# A nanobody against a PAS domain-containing protein

The surface this nanobody covers combines an acidic stretch of helix, an adjoining loop bearing a phenylalanine, and a nearby patch of mixed polar and nonpolar side chains. It belongs to a PAS domain-containing protein from Hyphomicrobiales. All structures and outcomes here are computational predictions, untested by experiment.

Target: MTFDELISLSTAPDKVGAFVSAYRASQTDCSIGRRDLLPMRSLAPMLANITMTEHVDNDTIIFRIAGENITDRLGFNPAGCNTLDLIAQEKRDEAVALHNVIINHPCGSYVVYESVFQSGRRAKSESITFPLRKDALTGTFFFLSYHLHHEATGFTEVGEPTALGLSEILTELIDIGFGHPELPDAVNKPIHEPAV

Starting nanobody: QVQLQESGGGLVQAGGSLRLSCVASGRISSDNSMVWFRQAPGKERKFVAAITPRNIYYAESVKGRFTISRDNAKNTVHLQMNSLKPEDTAVYYCHSYSRETKEEYWGKGTQVTVSS

Backbone model:
Amino acid sequence: MTFDELISLSTAPDKVGAFVSAYRASQTDCSIGRRDLLPMRSLAPMLANITMTEHVDNDTIIFRIAGENITDRLGFNPAGCNTLDLIAQEKRDEAVALHNVIINHPCGSYVVYESVFQSGRRAKSESITFPLRKDALTGTFFFLSYHLHHEATGFTEVGEPTALGLSEILTELIDIGFGHPELPDAVNKPIHEPAV
Amino acid sequence: QVQLQESGGGLVQAGGSLRLSCVASGRISSDNSMVWFRQAPGKERKFVAAITPRNIYYAESVKGRFTISRDNAKNTVHLQMNSLKPEDTAVYYCHSYSRETKEEYWGKGTQVTVSS
């Protein structure tokens, strides 16, 4: 999908539009975005819903920054944690495959998923992820993500367990200036549980 | 004004077991998460296990060997560590997060040493 299609498909096009504009401002000379060129003033209103993870290797993707709403939703500050330790074991290979596509093609991703609780409540989440370089000189890569969490009911009970698991809704790749490949078969399912 | 105190560390032979405890003093609710981290000398602090109101999480390196549990009546979290290996040698830190106050709390750590 294009950036414009992403913005139109999202449940919060103004917020997603701002996030996309911030990422695109960090892209120079037909490259992926650069962390050192991110317009932090423009990102400041969104920081509560942003994560930045470092790609160390295929099995190691470390949270470096997690916004306050991510910390609240997860229930602890995930900084220093491997993202792959915070998802269901059966989803680990899919997450690795998607992160590899994002960084190696390169491209972005858009993931929509739904948690179903034992009460029958449903909570929808959207995650938009783009690849970053640290700067122009190093080979260090990050993933910049913007997360939207939507409650389907009027309130959230503290401690309510996820009983029925994660329902797969959508995974799409985003053209950031290099096109995008077809999704591998391994990534046709939801990648994150619980949502960050 | 939450203070966390770890206990149960010590020296153990490889293949042995230890049970760590973290007691929270002050006001802590059942909606707080309790987390174990560990730090080996000269290395970054690494995630071990978490118990949140919604879920339990484990680092891949400890799955099947370690079990996190909590006793809300005693404001205590436990880490049962079985089949210990020399690479489990570290200072183990207890961590708690309050959604109500947005505050993070850390214990001072307890040493675990696993001899070969």

Residues are numbered sequentially along each chain, without an antibody numbering scheme. At the start, the binder's CDR3 faces target Glu68 and Asp72. Binder Val35, Phe47, Ala50 and Thr52 gather around target Phe76, while framework residues Glu60 and Lys63 reach target Asp85, Gln89 and Arg92. Each variant is made from the best design so far and compared with it.

## CDR3 and the acidic helix

Mutating binder Tyr97 to Arg makes predicted binding stronger. The tyrosine lies against target Thr71, Asp72, Gly75 and Phe76, with a hydrogen bond to Asp72. Arginine stays beside Thr71 and forms salt bridges with both Glu68 and Asp72. Pairing with two carboxylates probably outweighs the contacts lost here and at binder Arg99 and Glu104. Arg97 is carried forward.

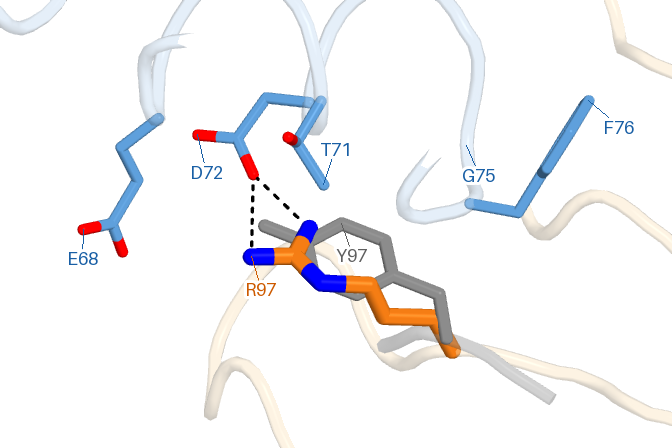
Tyr97 to Arg beside target Glu68, Asp72 and Phe76, with the old side chain gray, the new one orange and target residues blue. Throughout, dashed lines are the polar contacts of just the one model drawn; the description keeps to bonds found in a majority of the models.

## CDR2 and its surroundings

Changing Pro53 to Ser and Tyr57 to Phe, both in CDR2, weakens predicted binding. The proline grazes target residues 160 to 162, whereas serine finds no lasting partner. Phe57 keeps the tyrosine's contact with target Leu86 and adds Phe76, while binder Ser33 loses its packing against target Gly75. The cost cannot be assigned to either mutation, and neither is kept.

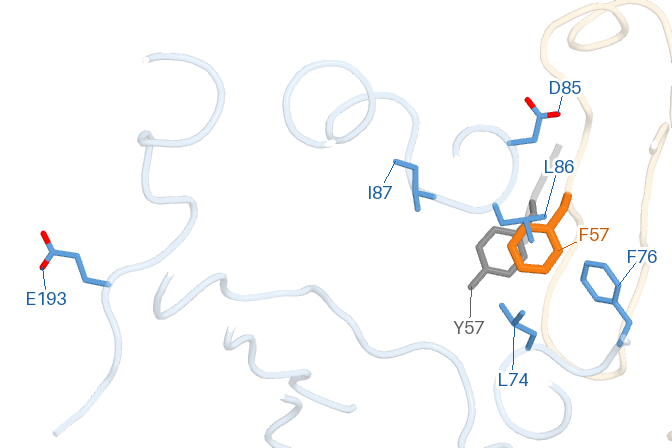
Tyr57 to Phe near target Phe76, Leu86 and Ile87.

With Thr52 to Ala and Tyr58 to Phe, predicted binding is much weaker. Binder Thr52 lightly touches target Leu74 and Phe76, but alanine reaches only Leu74. Either ring at position 58 just brushes target Asp85. These small contact changes do not explain so large a drop.

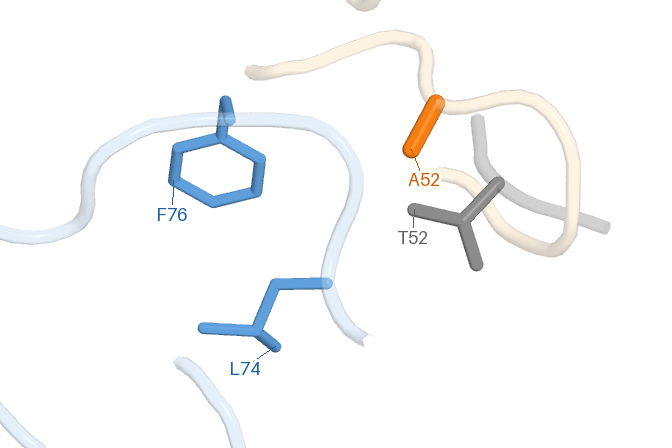
Thr52 to Ala beside target Leu74 and Phe76.

Pairing Pro53 to Ser with His95 to Asn in CDR3 leaves predicted binding about the same. The binder gives up the proline's faint contacts with target residues 160 to 162 and the histidine's with Phe76, while its Tyr57 gains contact with Phe76. Neither replaced side chain seems essential, but the variant offers no advantage and is set aside.

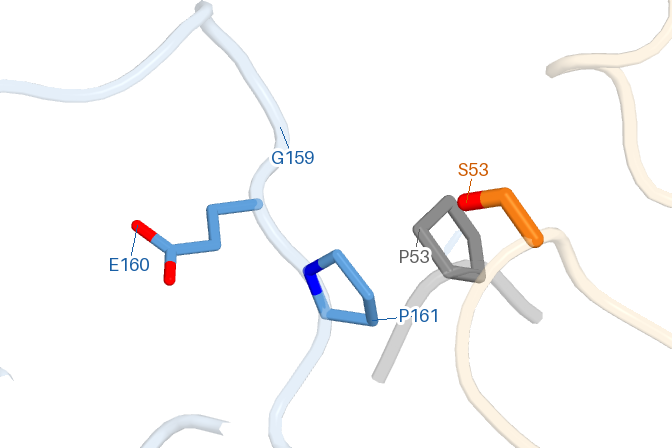
Pro53 to Ser near target Gly159, Glu160 and Pro161.

Predicted binding is weaker when Tyr57 to Phe is combined with Glu104 to Lys in CDR3. Phe57 retains target Leu86 and adds Ile87, while Lys104 loses the glutamate's slight contact with target Asn77. Both variants containing Phe57 have now fared worse, which hints that the tyrosine hydroxyl is useful, although each carries a second mutation.

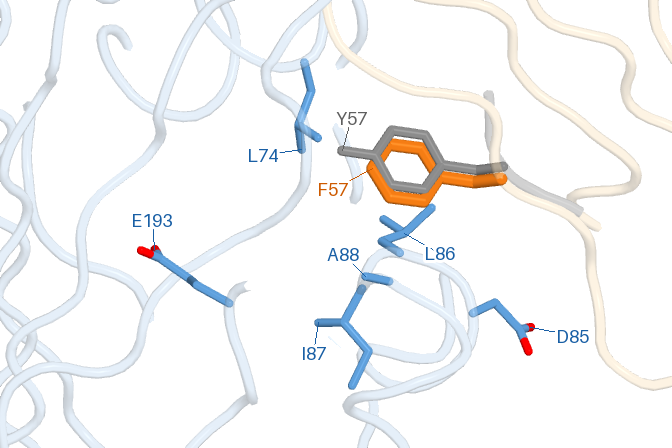
Tyr57 to Phe beside target Asp85, Leu86 and Ile87.

## The tip of CDR2

On its own, Arg54 to Tyr gives weaker predicted binding. Binder Arg54 sits close to target Arg73, an apparently unfavorable meeting of positive charges. Tyrosine removes that repulsion but makes only glancing contact with Arg73 and Pro161. Removing the charge is evidently not enough, perhaps because the bulky ring finds no snug fit.

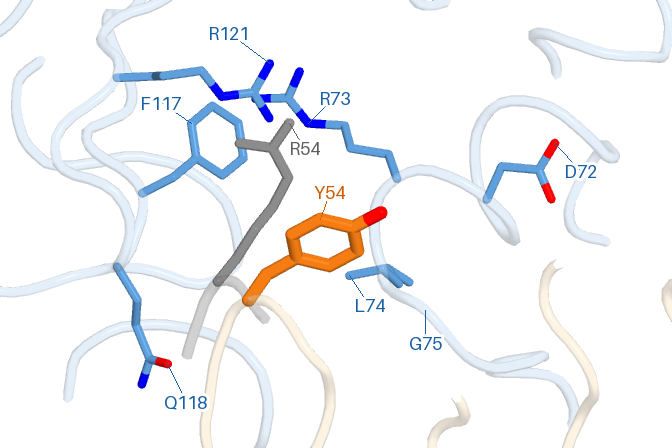
Arg54 to Tyr near target Arg73, Leu74 and Phe117.

Arg54 to Leu together with Asn55 to Gly makes predicted binding much stronger. In place of the like-charge encounter, leucine nestles against target Arg73, Leu74 and Phe117. Gly55 skims target Thr162, where asparagine had no regular partner. Elsewhere, binder Phe37 gains contact with target Phe76, and Tyr57 with Ile87.

A plausible reading is that leucine fills a nonpolar patch while glycine, with its greater backbone freedom, lets the loop settle. Their contributions cannot be separated, and both join Arg97 in the best design so far.

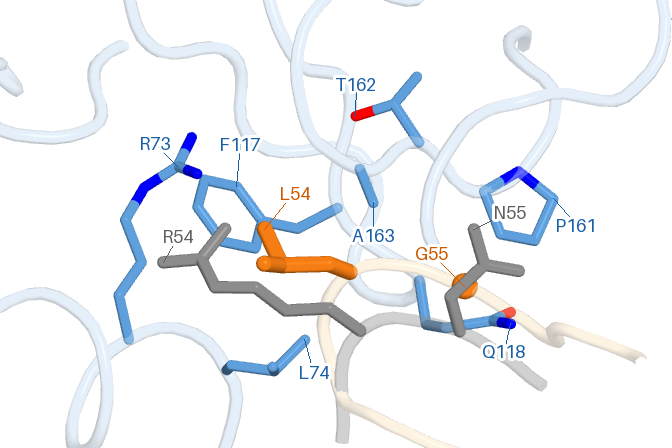
Arg54 to Leu and Asn55 to Gly near target Arg73, Leu74, Phe117 and Thr162.

Predicted binding becomes much weaker with Leu54 to Phe and Tyr58 to Asn. Phenylalanine still meets target Arg73 and Phe117 but misses Leu74, and binder Phe37 loses target Phe76. Asn58, like the tyrosine, only grazes target Asp85. A flat ring may fit the patch less well than a branched chain, though the mutation at 58 could also be responsible.

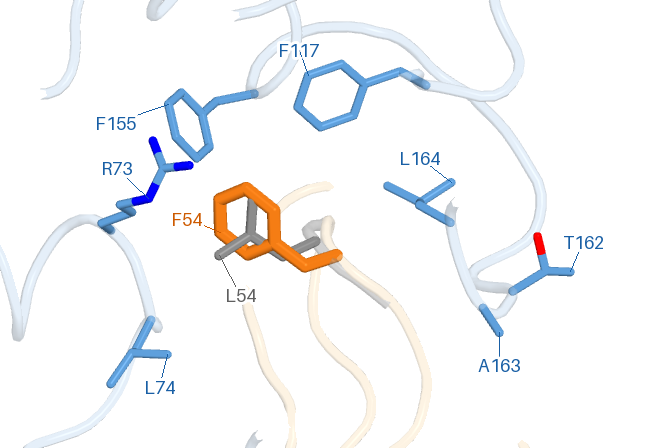
Leu54 to Phe beside target Arg73, Leu74 and Phe117.

Combining Asn32 to Ser in CDR1 with Pro53 to Leu has little effect on predicted binding. Neither residue at binder position 32 engages the target consistently. Position 53 now makes a backbone-to-backbone hydrogen bond with target Gln118, and leucine preserves it. A bond through the main chain may explain the tolerance for another side chain. The best design so far stays as it is.

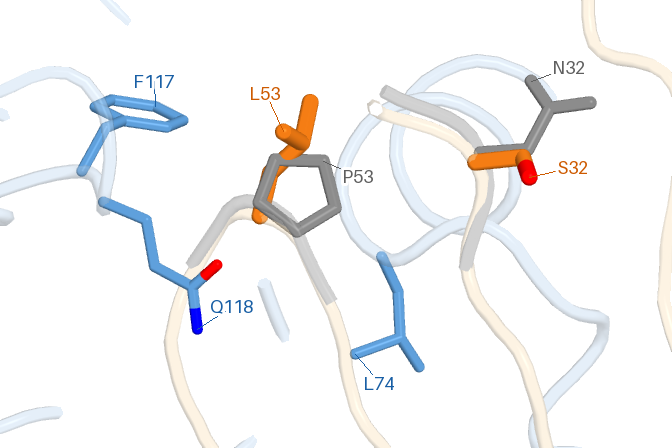
Pro53 to Leu and Asn32 to Ser, with target Leu74, Phe117 and Gln118.

## Around the target's Phe76 loop

The single CDR1 mutation Ser33 to Gln leaves predicted binding much weaker. Serine hydrogen-bonds to the backbone of target Leu74 and sits against Gly75. With glutamine, the binder cannot be placed reliably, so its new contacts are unknown. The longer side chain probably lacks room so close to the target's main chain.

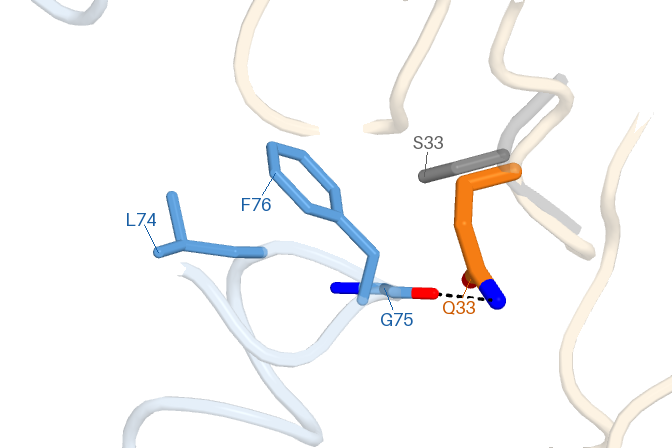
Ser33 to Gln beside target Leu74, Gly75 and Phe76.

Reverting Arg97 to Tyr also gives much weaker predicted binding. In this design, either side chain lies along target Thr71, Gly75 and Phe76, but tyrosine exchanges the salt bridges to Glu68 and Asp72 for a hydrogen bond to Asp72. Binder Arg99 regains contact with Asp72, and Ala50 loses target Phe76. With the packing at 97 so similar, the salt bridges are the likely difference.

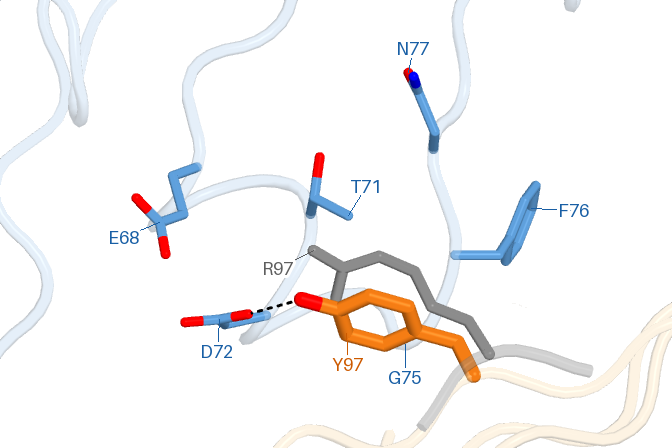
Arg97 to Tyr near target Glu68, Asp72 and Phe76.

When Ala50 in CDR2 is mutated to Phe, predicted binding weakens sharply. The alanine's methyl group rests directly against target Phe76, and the variant has no dependable binding position. A second ring presumably crowds the space that the target's own ring occupies.

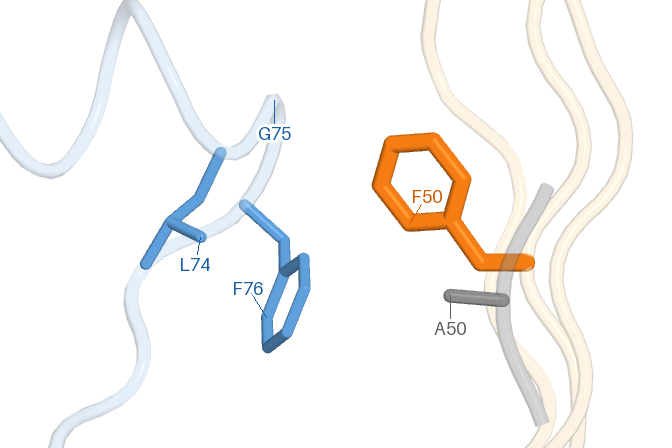
Ala50 to Phe beside target Leu74, Gly75 and Phe76.

Val35 to Ala in CDR1, made alongside Gly55 to Ser, yields much weaker predicted binding. Before the change, binder Val35 supports target Phe76 and Gly55 lightly meets Thr162. Afterward, the arrangement of the complex is uncertain. Alanine could leave a gap beside Phe76, or serine could restrict the CDR2 turn, and this variant cannot distinguish the two.

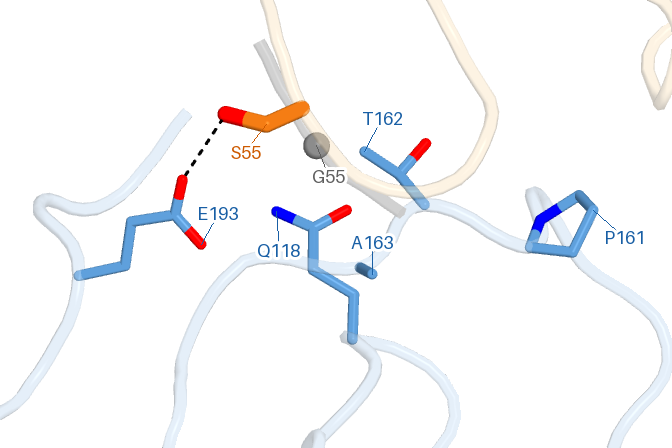
Gly55 to Ser near target Gln118, Pro161, Thr162 and Ala163.

## The Arg73 patch and the acidic helix

Predicted binding is far weaker with Leu54 to Gly and Glu104 to Gln. Glycine loses all of leucine's contacts with target Arg73, Leu74 and Phe117, and Gln104 drops a faint one with Asn77. The binder's framework loosens too, as Phe37, Phe47 and Lys63 lose packing against target Phe76, Asp85 and Gln89, respectively. Emptying the nonpolar patch is the likelier cause, though it is not tested alone.

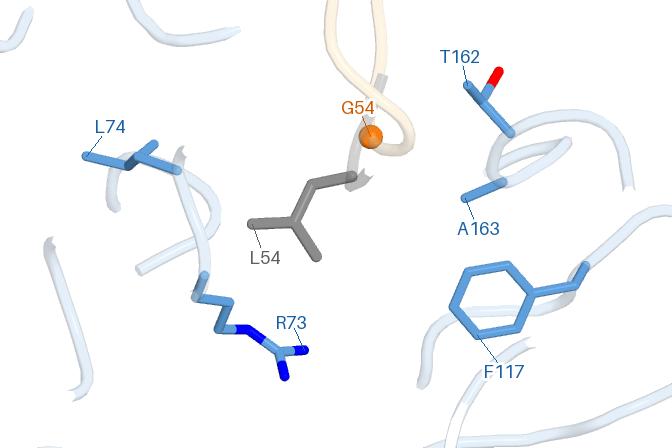
Leu54 to Gly beside target Arg73, Leu74 and Phe117.

Arg97 to Lys makes predicted binding much weaker. Lysine hydrogen-bonds to target Thr71 and touches Phe76, but forms neither of arginine's salt bridges. Binder Phe47 also loses contact with Phe76. Positive charge alone thus seems insufficient: arginine's longer reach and broad guanidinium group probably let it engage Glu68 and Asp72 together.

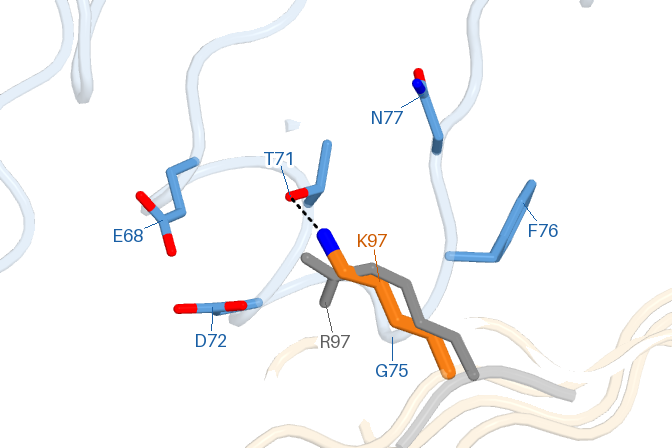
Arg97 to Lys near target Glu68, Thr71, Asp72 and Phe76.

## The flanks of CDR2

Mutating Leu54 to Glu and Tyr57 to Phe weakens predicted binding. Glutamate gains a salt bridge with target Arg73 but gives up Leu74 and Phe117. Phe57 keeps the contacts with target Leu86 and Ile87, while binder Ala50 loses Phe76. The charge pair may be worth less than the nonpolar packing it replaces, although Phe57 again clouds the comparison.

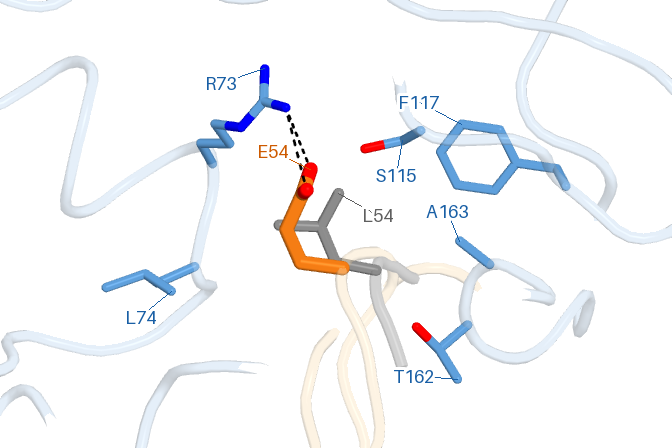
Leu54 to Glu beside target Arg73, Leu74 and Phe117.

With Tyr58 to Phe alone, predicted binding is essentially unchanged, and the mutation is not adopted. Both rings make only marginal contact with target Asp85, though binder Ala50 again loses Phe76. The hydroxyl at 58 appears dispensable. This points toward Thr52 to Ala as the cause of the earlier drop for that pair, with the caution that CDR2 has changed since then.

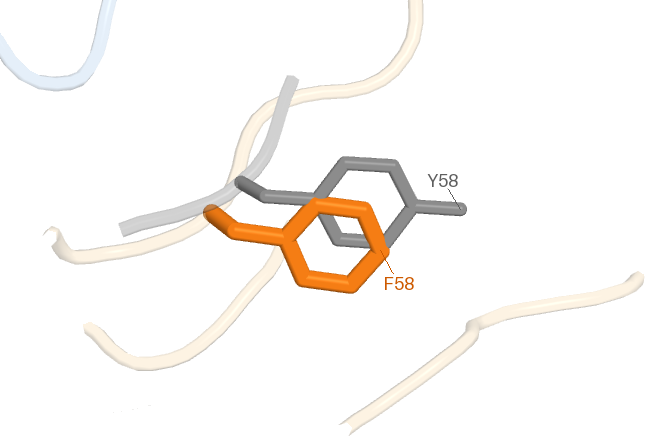
Tyr58 to Phe, with no target residue close enough to be drawn.

## What this target asks of a binder

The best design overall carries Arg54 to Leu, Asn55 to Gly and Tyr97 to Arg. Its predicted binding is much stronger than that of the starting nanobody, and its interface is modelled with confidence.

Final nanobody: QVQLQESGGGLVQAGGSLRLSCVASGRISSDNSMVWFRQAPGKERKFVAAITPLGIYYAESVKGRFTISRDNAKNTVHLQMNSLKPEDTAVYYCHSRSRETKEEYWGKGTQVTVSS

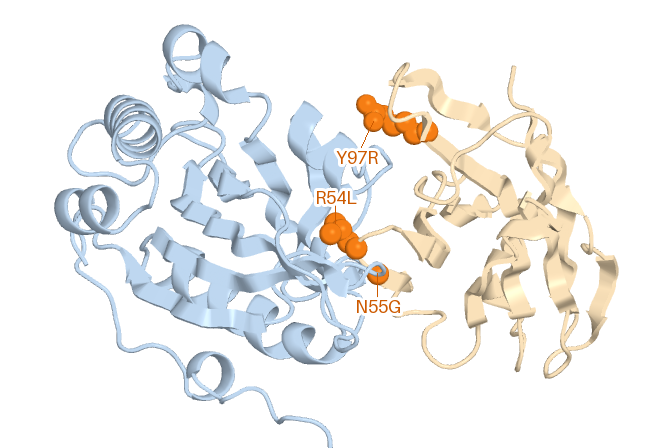
The final complex, with the target pale blue, the binder pale orange and the side chains that differ from the start as orange spheres.

The predictions favor arginine at binder position 97, joining Lys102 in salt bridges to target Glu68 and Asp72. At the tip of CDR2, they favor a branched nonpolar Leu54 against target Arg73, Leu74 and Phe117, accompanied by Gly55.

Between these sites, target Phe76 is cradled by binder Val35, Phe37, Phe47, Ala50 and Thr52. The predictions favor keeping this lining, with a small residue at 50 and a short hydrogen-bonding Ser33 beside the target backbone. Binder Tyr57 covers target Leu86 and Ile87, while Glu60 and Lys63 supply polar links to Asp85, Arg92 and Gln89. Binder positions 32, 53 and 95 appear more tolerant, as does 58 if it stays aromatic.

The clearest things to avoid, by these predictions, are bulk at 33 or 50 and lysine or tyrosine at 97. On less direct evidence, they also discourage shrinking 35 or 52, removing the hydroxyl at 57, and placing an aromatic, charged or glycine residue at 54.